# Designing a nanobody against coproporphyrinogen III oxidase

A tyrosine sits in a loop of this Bacillota protein, coproporphyrinogen III oxidase, and several side chains of our starting nanobody gather on it. Every structure and binding effect here is a prediction, with nothing made or tested in a lab.

The target: MALKHEFSIVDKSYRGYEIFENMETILISDDIILYIKDSLEWINTIWNGNSINKGINYYGYSIIENKQIFKLIKIIEAWKCLFSLATEDFYLTGCFCIHDESYEKLFLKKNKLLIELESLIFLCKKAIKKDKNILHRGI

The starting nanobody: QVQLQESGGGLVQPGGSLRLSCAASGDISRFDAGGWYRQSPGKQRELVATINKRDITDHVYSVKGRFTISRENAKNAWYLQMNSLKPEDTGVYYCHAIKHRRWVSWGQGTQVTVSS

This is the structural model for those sequences.
Amino acid sequence: MALKHEFSIVDKSYRGYEIFENMETILISDDIILYIKDSLEWINTIWNGNSINKGINYYGYSIIENKQIFKLIKIIEAWKCLFSLATEDFYLTGCFCIHDESYEKLFLKKNKLLIELESLIFLCKKAIKKDKNILHRGI
Amino acid sequence: QVQLQESGGGLVQPGGSLRLSCAASGDISRFDAGGWYRQSPGKQRELVATINKRDITDHVYSVKGRFTISRENAKNAWYLQMNSLKPEDTGVYYCHAIKHRRWVSWGQGTQVTVSS
């Protein structure tokens, strides 16, 4: 099973990367995040509370500030639109595995993928409405 | 399946230092990333630091400048040097490693207690 990225709504004052049980959180498969990762570099985020960087911190934490969330929504909506054209079951090409001398084939169910993308869009829209940020926790 | 075993925890006074070690049962040069997490009583497990296969490190804000993650491929181990320890650093520290984006390994944890 693919590892999961976690996205949560956090206050703009959140800095300590403490994790609370009641954080409103959704999960996105790493198969999806990996495939779209280059497009996520088009937003700036704060990695581990320290520095501004392009994209998400794949192995750590990223704060997506309120002003960047709007662009994130547009990126995810574009992917949702594109994936809606897929067959019900389909493959994406993942990373090259040197040991196997082949590319990983990522099996996906369209409806499950679209639900995951919609959940992220919904979380992001809620964060904007509440004037809050998004915390991303990587794999 | 690679097994991880932490050591080096203990009781230390504020301002003191500890060096945590995470011994792996396999070749760590093939892992995508290693890391340290910690868990204080009543709280969820949280990230402390990460290091990838290219030795690029990242530390969370609360420990930056005080803690240093490292690895030694020859010894199949990751380390966490902890300096200028504070009471808020108290918790169970877990070693974490990722292989091939699919497999995560966790150690059993080592207790760090910072108190006078």
């Amino acid at each position: 099973m693919a590892l999961k990225h976690e996205f949560s709504i956090v206050d703009k004052s959140y800095r300590g990367y403490e994790i609370f049980e009641n954080m409103e959180t959704i999960l996105i498969s790493d198969d999806i995040i990996l495939y779209i990762k280059d497009s996520l570099e088009w937003i700036n985020t704060i990695w581990n509370g320290n520095s501004i960087n392009k994209g998400i911190n794949y192995y750590g934490y990223s704060i997506i500030e309120n002003k960047q969330i709007f662009k994130l929504i547009k990126i995810i909506e574009a992917w949702k639109c594109l994936f809606s054209l897929a067959t019900e079951d389909f493959y994406l090409t993942g990373c090259f595995c040197i040991h196997d001398e082949s590319y990983e084939k990522l099996f996906l169910k369209k409806n499950k993928l679209l639900i995951e993308l919609e959940s992220l869009i919904f979380l992001c829209k809620k964060a904007i409405k509440k004037d809050k940020n998004i915390l991303h926790r990587g794999i | 399946q690679v097994q991880l075993q932490e050591s080096g925890g203990g009781l230390v006074q504020p301002g003191g230092s500890l060096r945590l070690s995470c011994a792996a049962s396999g070749d760590i040069s093939r892992f995508d990333a290693g890391g340290w997490y910690r868990q204080s009583p009543g709280k969820q497990r949280e990230l402390v630091a990460t290091i990838n296969k290219r030795d690029i490190t990242d530390h969370v804000y609360s420990v930056k400048g005080r803690f240093t993650i490292s690895r030694e491929n020859a010894k199949n181990a990751w380390y966490l040097q902890m300096n200028s320890l504070k009471p808020e650093d108290t918790g169970v520290y877990y070693c974490h490693a990722i292989k091939h984006r699919r497999w995560v390994s966790w150690g059993q944890g080592t207790q760090v207690t910072v108190s006078s």

Numbering runs sequentially along each chain, without an antibody scheme. The tyrosine is target Y59, touched by binder D32 and A33 in CDR1, T50 in CDR2 and I98 in CDR3. Elsewhere, binder R101 and R102 reach target D30, D31 and E104, while the framework meets the target around E18 and N48.

Each step makes substitutions in the working design, the best binder so far, and is judged against it.

## Step 1

Problem: What do I98V, R101P and R102F do to CDR3?

Solution: They are predicted to be very harmful, and no reliable binding pose emerges. Binder R101 forms salt bridges with target D30, D31 and E104, and R102 with D31 and E104. Proline and phenylalanine cannot pair with these acids, which probably matters more than shortening I98 against target Y59 and I139.

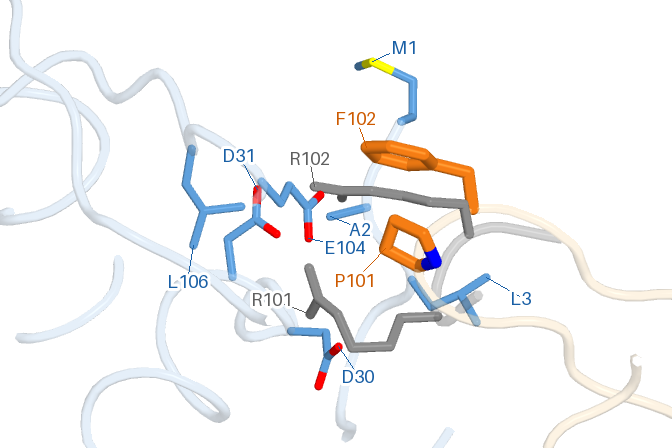
R101P and R102F near target D30, D31 and E104, overlaid on the earlier pose, with old side chains gray, new ones orange and target residues blue. The close-ups each come from a single predicted structure, whose polar contacts are dashed; a bond that most other predictions lack is treated as absent in the text.

## Step 2

Problem: How does the binder fare with A33P, D58S and I98R, one in each CDR?

Solution: It underperforms badly in silico and cannot be placed with confidence. Arginine brings a charge to where I98 rests on target Y59 and I139, and proline constrains the backbone where A33 meets Y59. Serine also replaces D58's hydrogen bonding to target N48 and N57. Any of these could contribute.

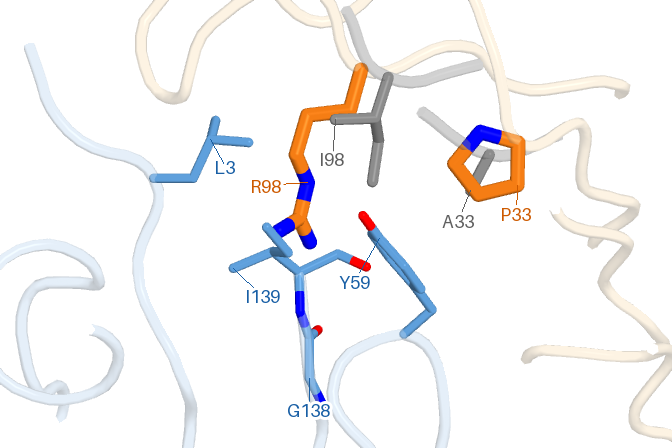
I98R and A33P with target L3, Y59 and I139, overlaid on the earlier pose.

## Step 3

Problem: What follows from D32V in CDR1, T50G in CDR2 and R102W in CDR3?

Solution: The set is expected to reduce affinity sharply, leaving no trustworthy pose. Binder D32 and T50 both lean on target Y59, and glycine has no side chain to offer it. Tryptophan is bulky and neutral, so it likely makes a poor partner for the target acids that R102 engages.

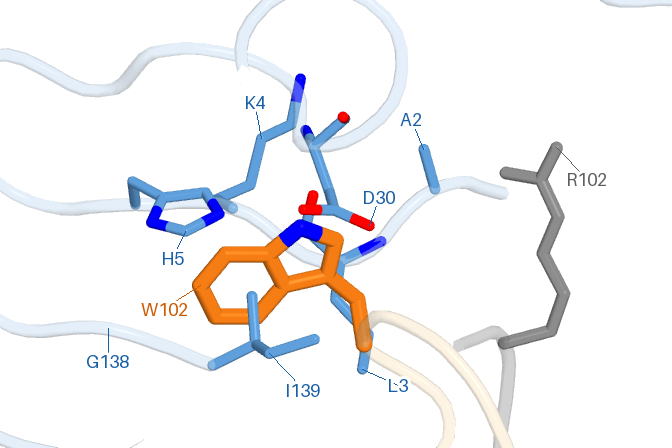
R102W among target A2, L3 and D30, overlaid on the earlier pose.

## Step 4

Problem: And D32Q with R101T and R102G?

Solution: This combination is predicted to be severely damaging, and its position on the target is uncertain. Threonine and glycine lack arginine's reach and charge, leaving CDR3 little to offer target D30, D31 and E104. The effect of glutamine beside target Y59 cannot be separated out.

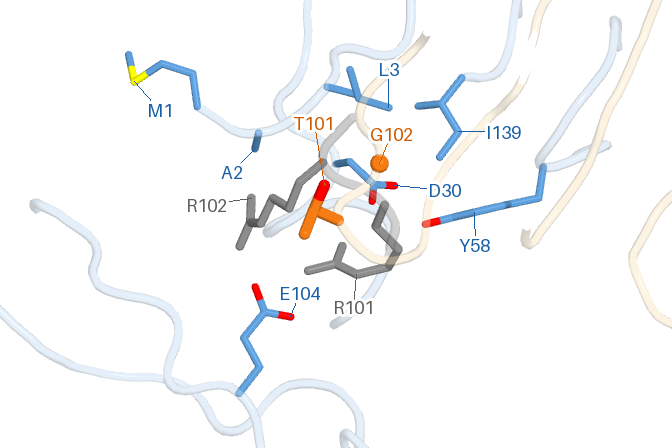
R101T and R102G near target D30 and E104, overlaid on the earlier pose.

## Step 5

Problem: What happens with N52T in CDR2 and K99I and H100D in CDR3?

Solution: The variant outperforms the working design in silico and replaces it. None of the old residues holds a steady contact, but the new T52 packs against target Y59, where its methyl group may suit the ring. Binder I99 and D100 still make no lasting contact.

Elsewhere, binder R30 gains a salt bridge to the target's D100, while binder D58 lets go of target N57 and R101 of target D31. The new contacts plausibly outweigh the losses, though no single substitution can take the credit.

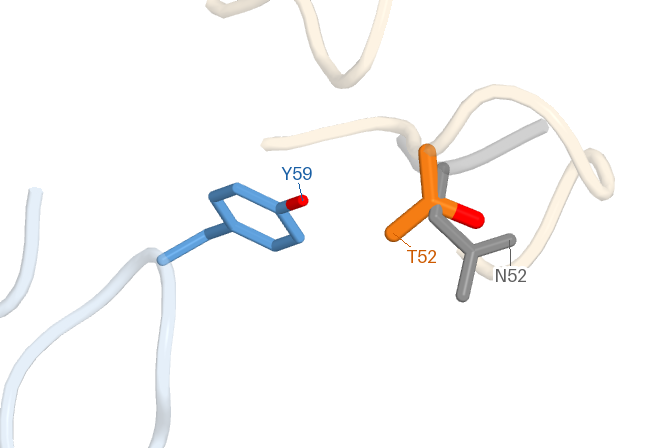
N52T beside target Y59.

## Step 6

Problem: What is the effect of R30Y, T50S and R101K across the CDRs?

Solution: A large drop in affinity is expected, with no dependable pose. Tyrosine removes binder R30's charge from target D100. Lysine keeps R101's charge but lacks the broad guanidinium group that may help it span target D30 and E104. Binder T50 only grazes target Y59 by now, making serine a less obvious cause.

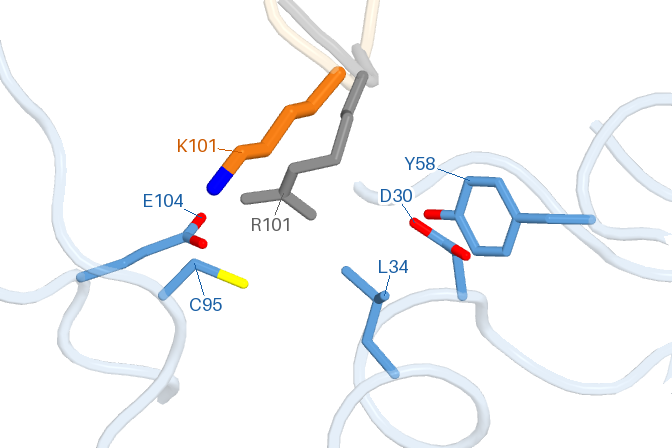
R101K near target D30, L34 and E104, overlaid on the earlier pose.

## Step 7

Problem: How do D32N, D58E and R102E play out?

Solution: They are predicted to be strongly harmful, although the binder still docks. Binder E102 gives up the salt bridges to target D31 and E104 and hydrogen bonds to the backbone of target M1 instead. Repulsion between acids is a likely cost.

Binder E58 trades a hydrogen bond with target N48 for packing on W47, and N32 brushes target Y59 as D32 did. The framework gains contact with target Y17 and E18 but loses backbone hydrogen bonds to target N48 and Y61.

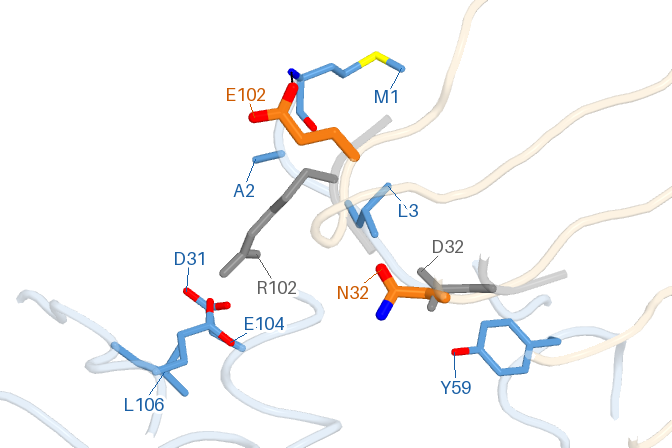
R102E and D32N with target M1, D31, Y59 and E104.

## Step 8

Problem: What about I98M, R101T and R102M, all in CDR3?

Solution: This variant falls far short in silico, without a convincing pose. Methionine can mimic arginine's greasy stalk but not its charged tip, so with threonine alongside, the pairing with the target's acids is probably gone. Whether M98 could match isoleucine against target L3, Y59 and I139 remains open.

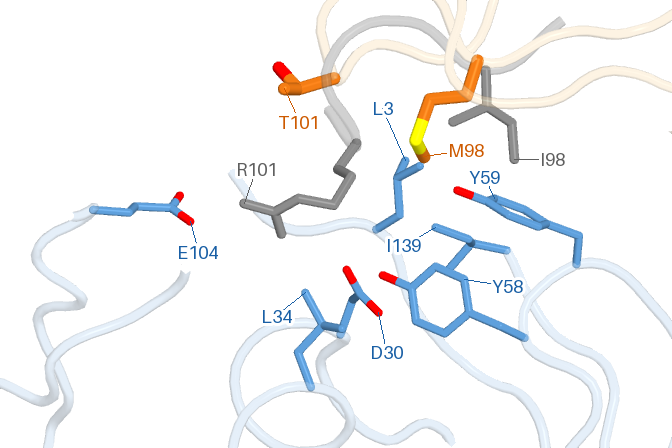
R101T and I98M near target D30, Y59, E104 and I139, overlaid on the earlier pose.

## Step 9

Problem: What comes of R30P and D32M in CDR1, together with R102I?

Solution: Heavy damage is predicted, and the complex is poorly defined. Binder R30 pairs with target D100, and R102 with target D31 and E104, so neutral replacements presumably weaken separate anchors at once. Binder D32 has only a faint contact with target Y59 to lose.

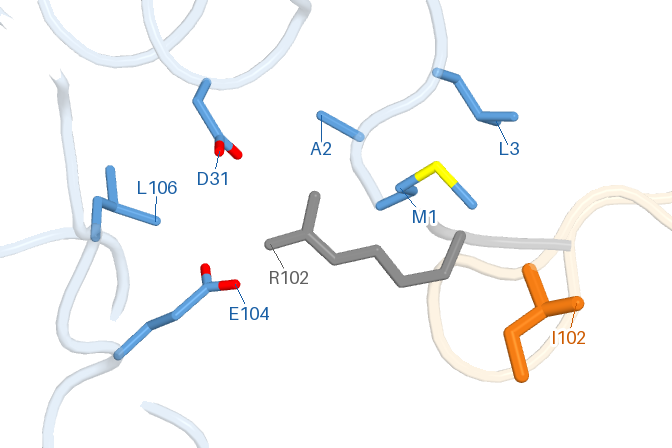
R102I near target A2, D31 and E104, overlaid on the earlier pose.

## Step 10

Problem: Where do R30S, A33G and I98F take the design?

Solution: They are expected to reduce affinity greatly, and no clear pose is found. Serine lacks binder R30's charge for target D100 and its length for packing on target H99. Glycine removes A33's methyl group from target Y59, while phenylalanine may crowd the space that I98 fills.

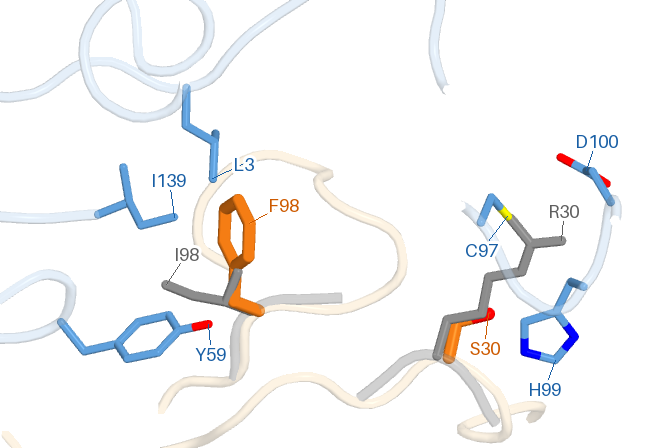
I98F and R30S near target Y59, H99, D100 and I139, overlaid on the earlier pose.

## Step 11

Problem: How does the binder respond to D58G in CDR2 with I98V and W103Y in CDR3?

Solution: These substitutions are predicted to be advantageous, and they join the working design. Binder V98 keeps target Y59 and I139 but no longer reaches L3, suggesting that valine was not the main trouble in step 1. Binder G58 gives up the hydrogen bond to target N48, and Y103 skims target L3 as tryptophan did.

In the framework, Y37 now packs on target Y17, and Q44 packs on target E18 and hydrogen bonds to the backbone of I19. Binder R30 loses its packing on target H99, L47 its hydrogen bond to target Y61, and binder Y61 its contact with target G49. These trades do not clearly explain the gain.

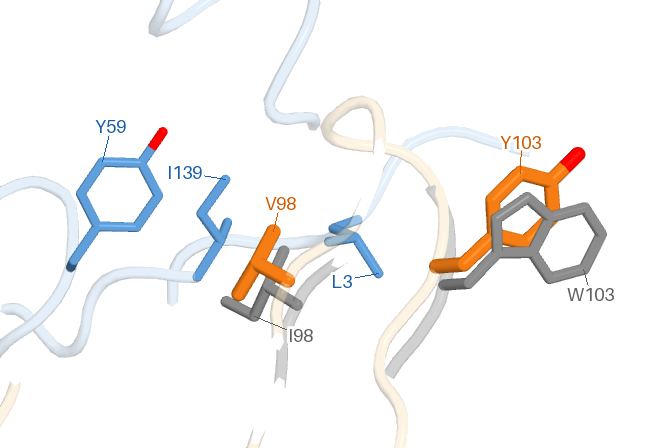
I98V and W103Y with target L3, Y59 and I139.

## Step 12

Problem: What results from R30Y and D32Y in CDR1, plus R102D?

Solution: In silico the variant underperforms by a wide margin, and its pose is unreliable. Aspartate puts a negative charge where R102 meets target D31 and E104, probably inviting repulsion. Binder Y30 cannot form a salt bridge with target D100, and Y32 adds bulk beside target Y59.

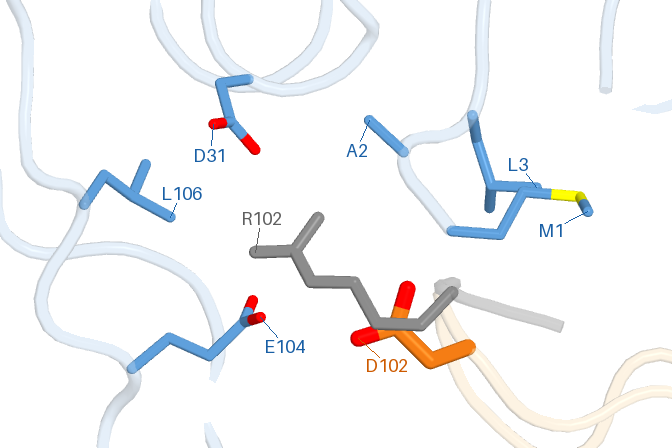
R102D near target D31 and E104.

## Step 13

Problem: What do R30S in CDR1 and K53N and G58N in CDR2 bring?

Solution: They are predicted to be very harmful. Binder N58 restores a hydrogen bond to target N48, T50 gains one to the backbone of target Y59, and position 53 has no steady contact before or after. Binder S30, however, loses the salt bridge to target D100, the most evident cost. Extra hydrogen bonds do not guarantee a better design.

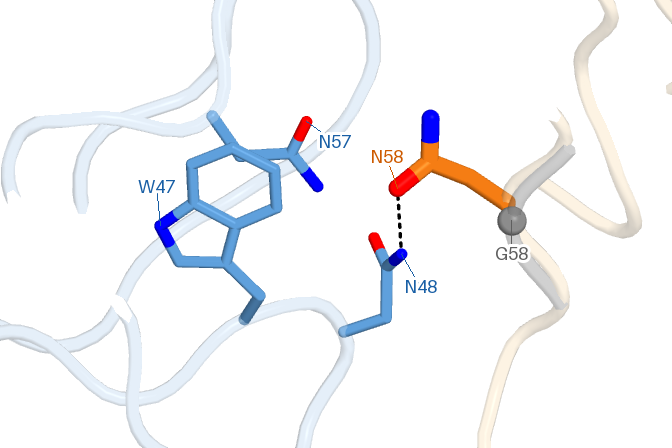
G58N with target W47, N48 and N57.

## Step 14

Problem: What if R30S and G58N are paired with V104R in CDR3?

Solution: Affinity is expected to fall steeply. Binder R104 keeps valine's contact with target L3 and adds I139, while N58 only brushes target W47, N48 and N57. Binder S30 again leaves target D100 unpaired. That loss is a likely cause, but this step and the previous one also share G58N, so the blame cannot be divided.

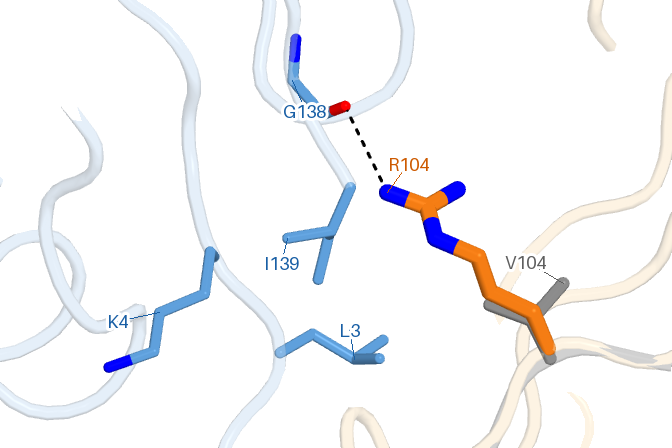
V104R with target L3 and I139.

## Step 15

Problem: How do H96D, V98S and R101T in CDR3 compare?

Solution: They are predicted to be highly damaging, with no credible pose. Threonine cannot reproduce binder R101's salt bridges to target D30 and E104, and polar serine seems a poor replacement for V98 against target Y59 and I139. Binder H96 has no steady contact, though aspartate there makes the loop more negative.

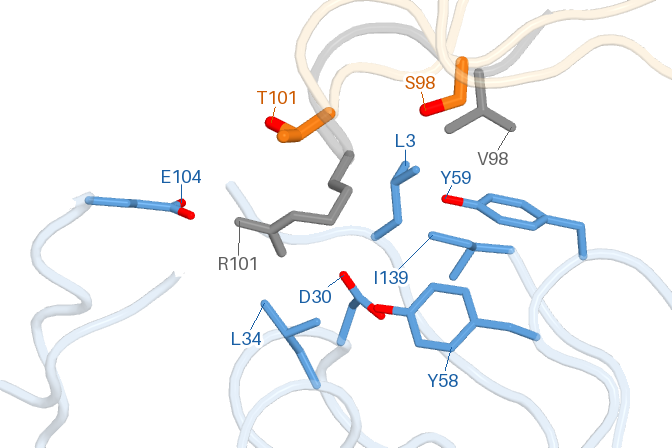
R101T and V98S near target D30, Y59, E104 and I139, overlaid on the earlier pose.

## What this target wants

The best design comes from step 11 and carries N52T, D58G, I98V, K99I, H100D and W103Y. It far outperforms the starting nanobody in silico, with a confidently predicted interface.

Its sequence: QVQLQESGGGLVQPGGSLRLSCAASGDISRFDAGGWYRQSPGKQRELVATITKRDITGHVYSVKGRFTISRENAKNAWYLQMNSLKPEDTGVYYCHAVIDRRYVSWGQGTQVTVSS

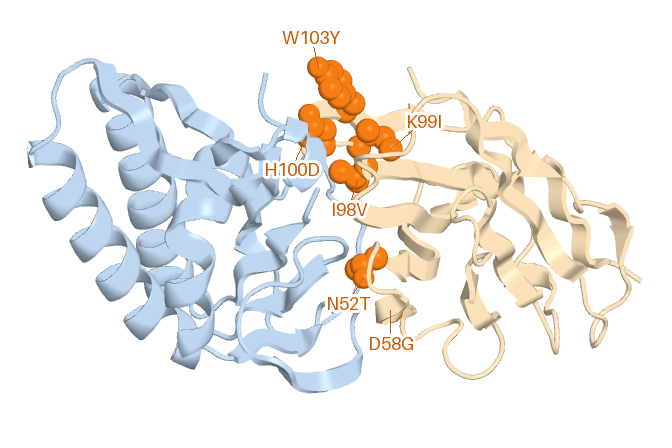
The final complex, with the target pale blue, the binder pale orange and the side chains that differ from the start shown as orange spheres.

The predictions favor arginine at binder position 30 for target D100, at 101 for target D30 and E104, and at 102 for target D31 and E104. Every variant that replaces one of them fares far worse, though always alongside other substitutions.

Around target Y59, they favor compact side chains: binder D32, A33, T52 and an aliphatic residue such as V98, which also meets target I139. Binder V104 covers target L3, and position 58 can do without a side chain.

The framework contributes too, with binder Y37 and L47 on target Y17 and Q44 on target E18 and I19. Backbone hydrogen bonds join binder H59 to target N50 and binder Y61 to target N48.

Above all, the predictions argue against neutral or acidic residues in place of those arginines, and they suggest caution with charged, polar or bulky side chains at binder position 98.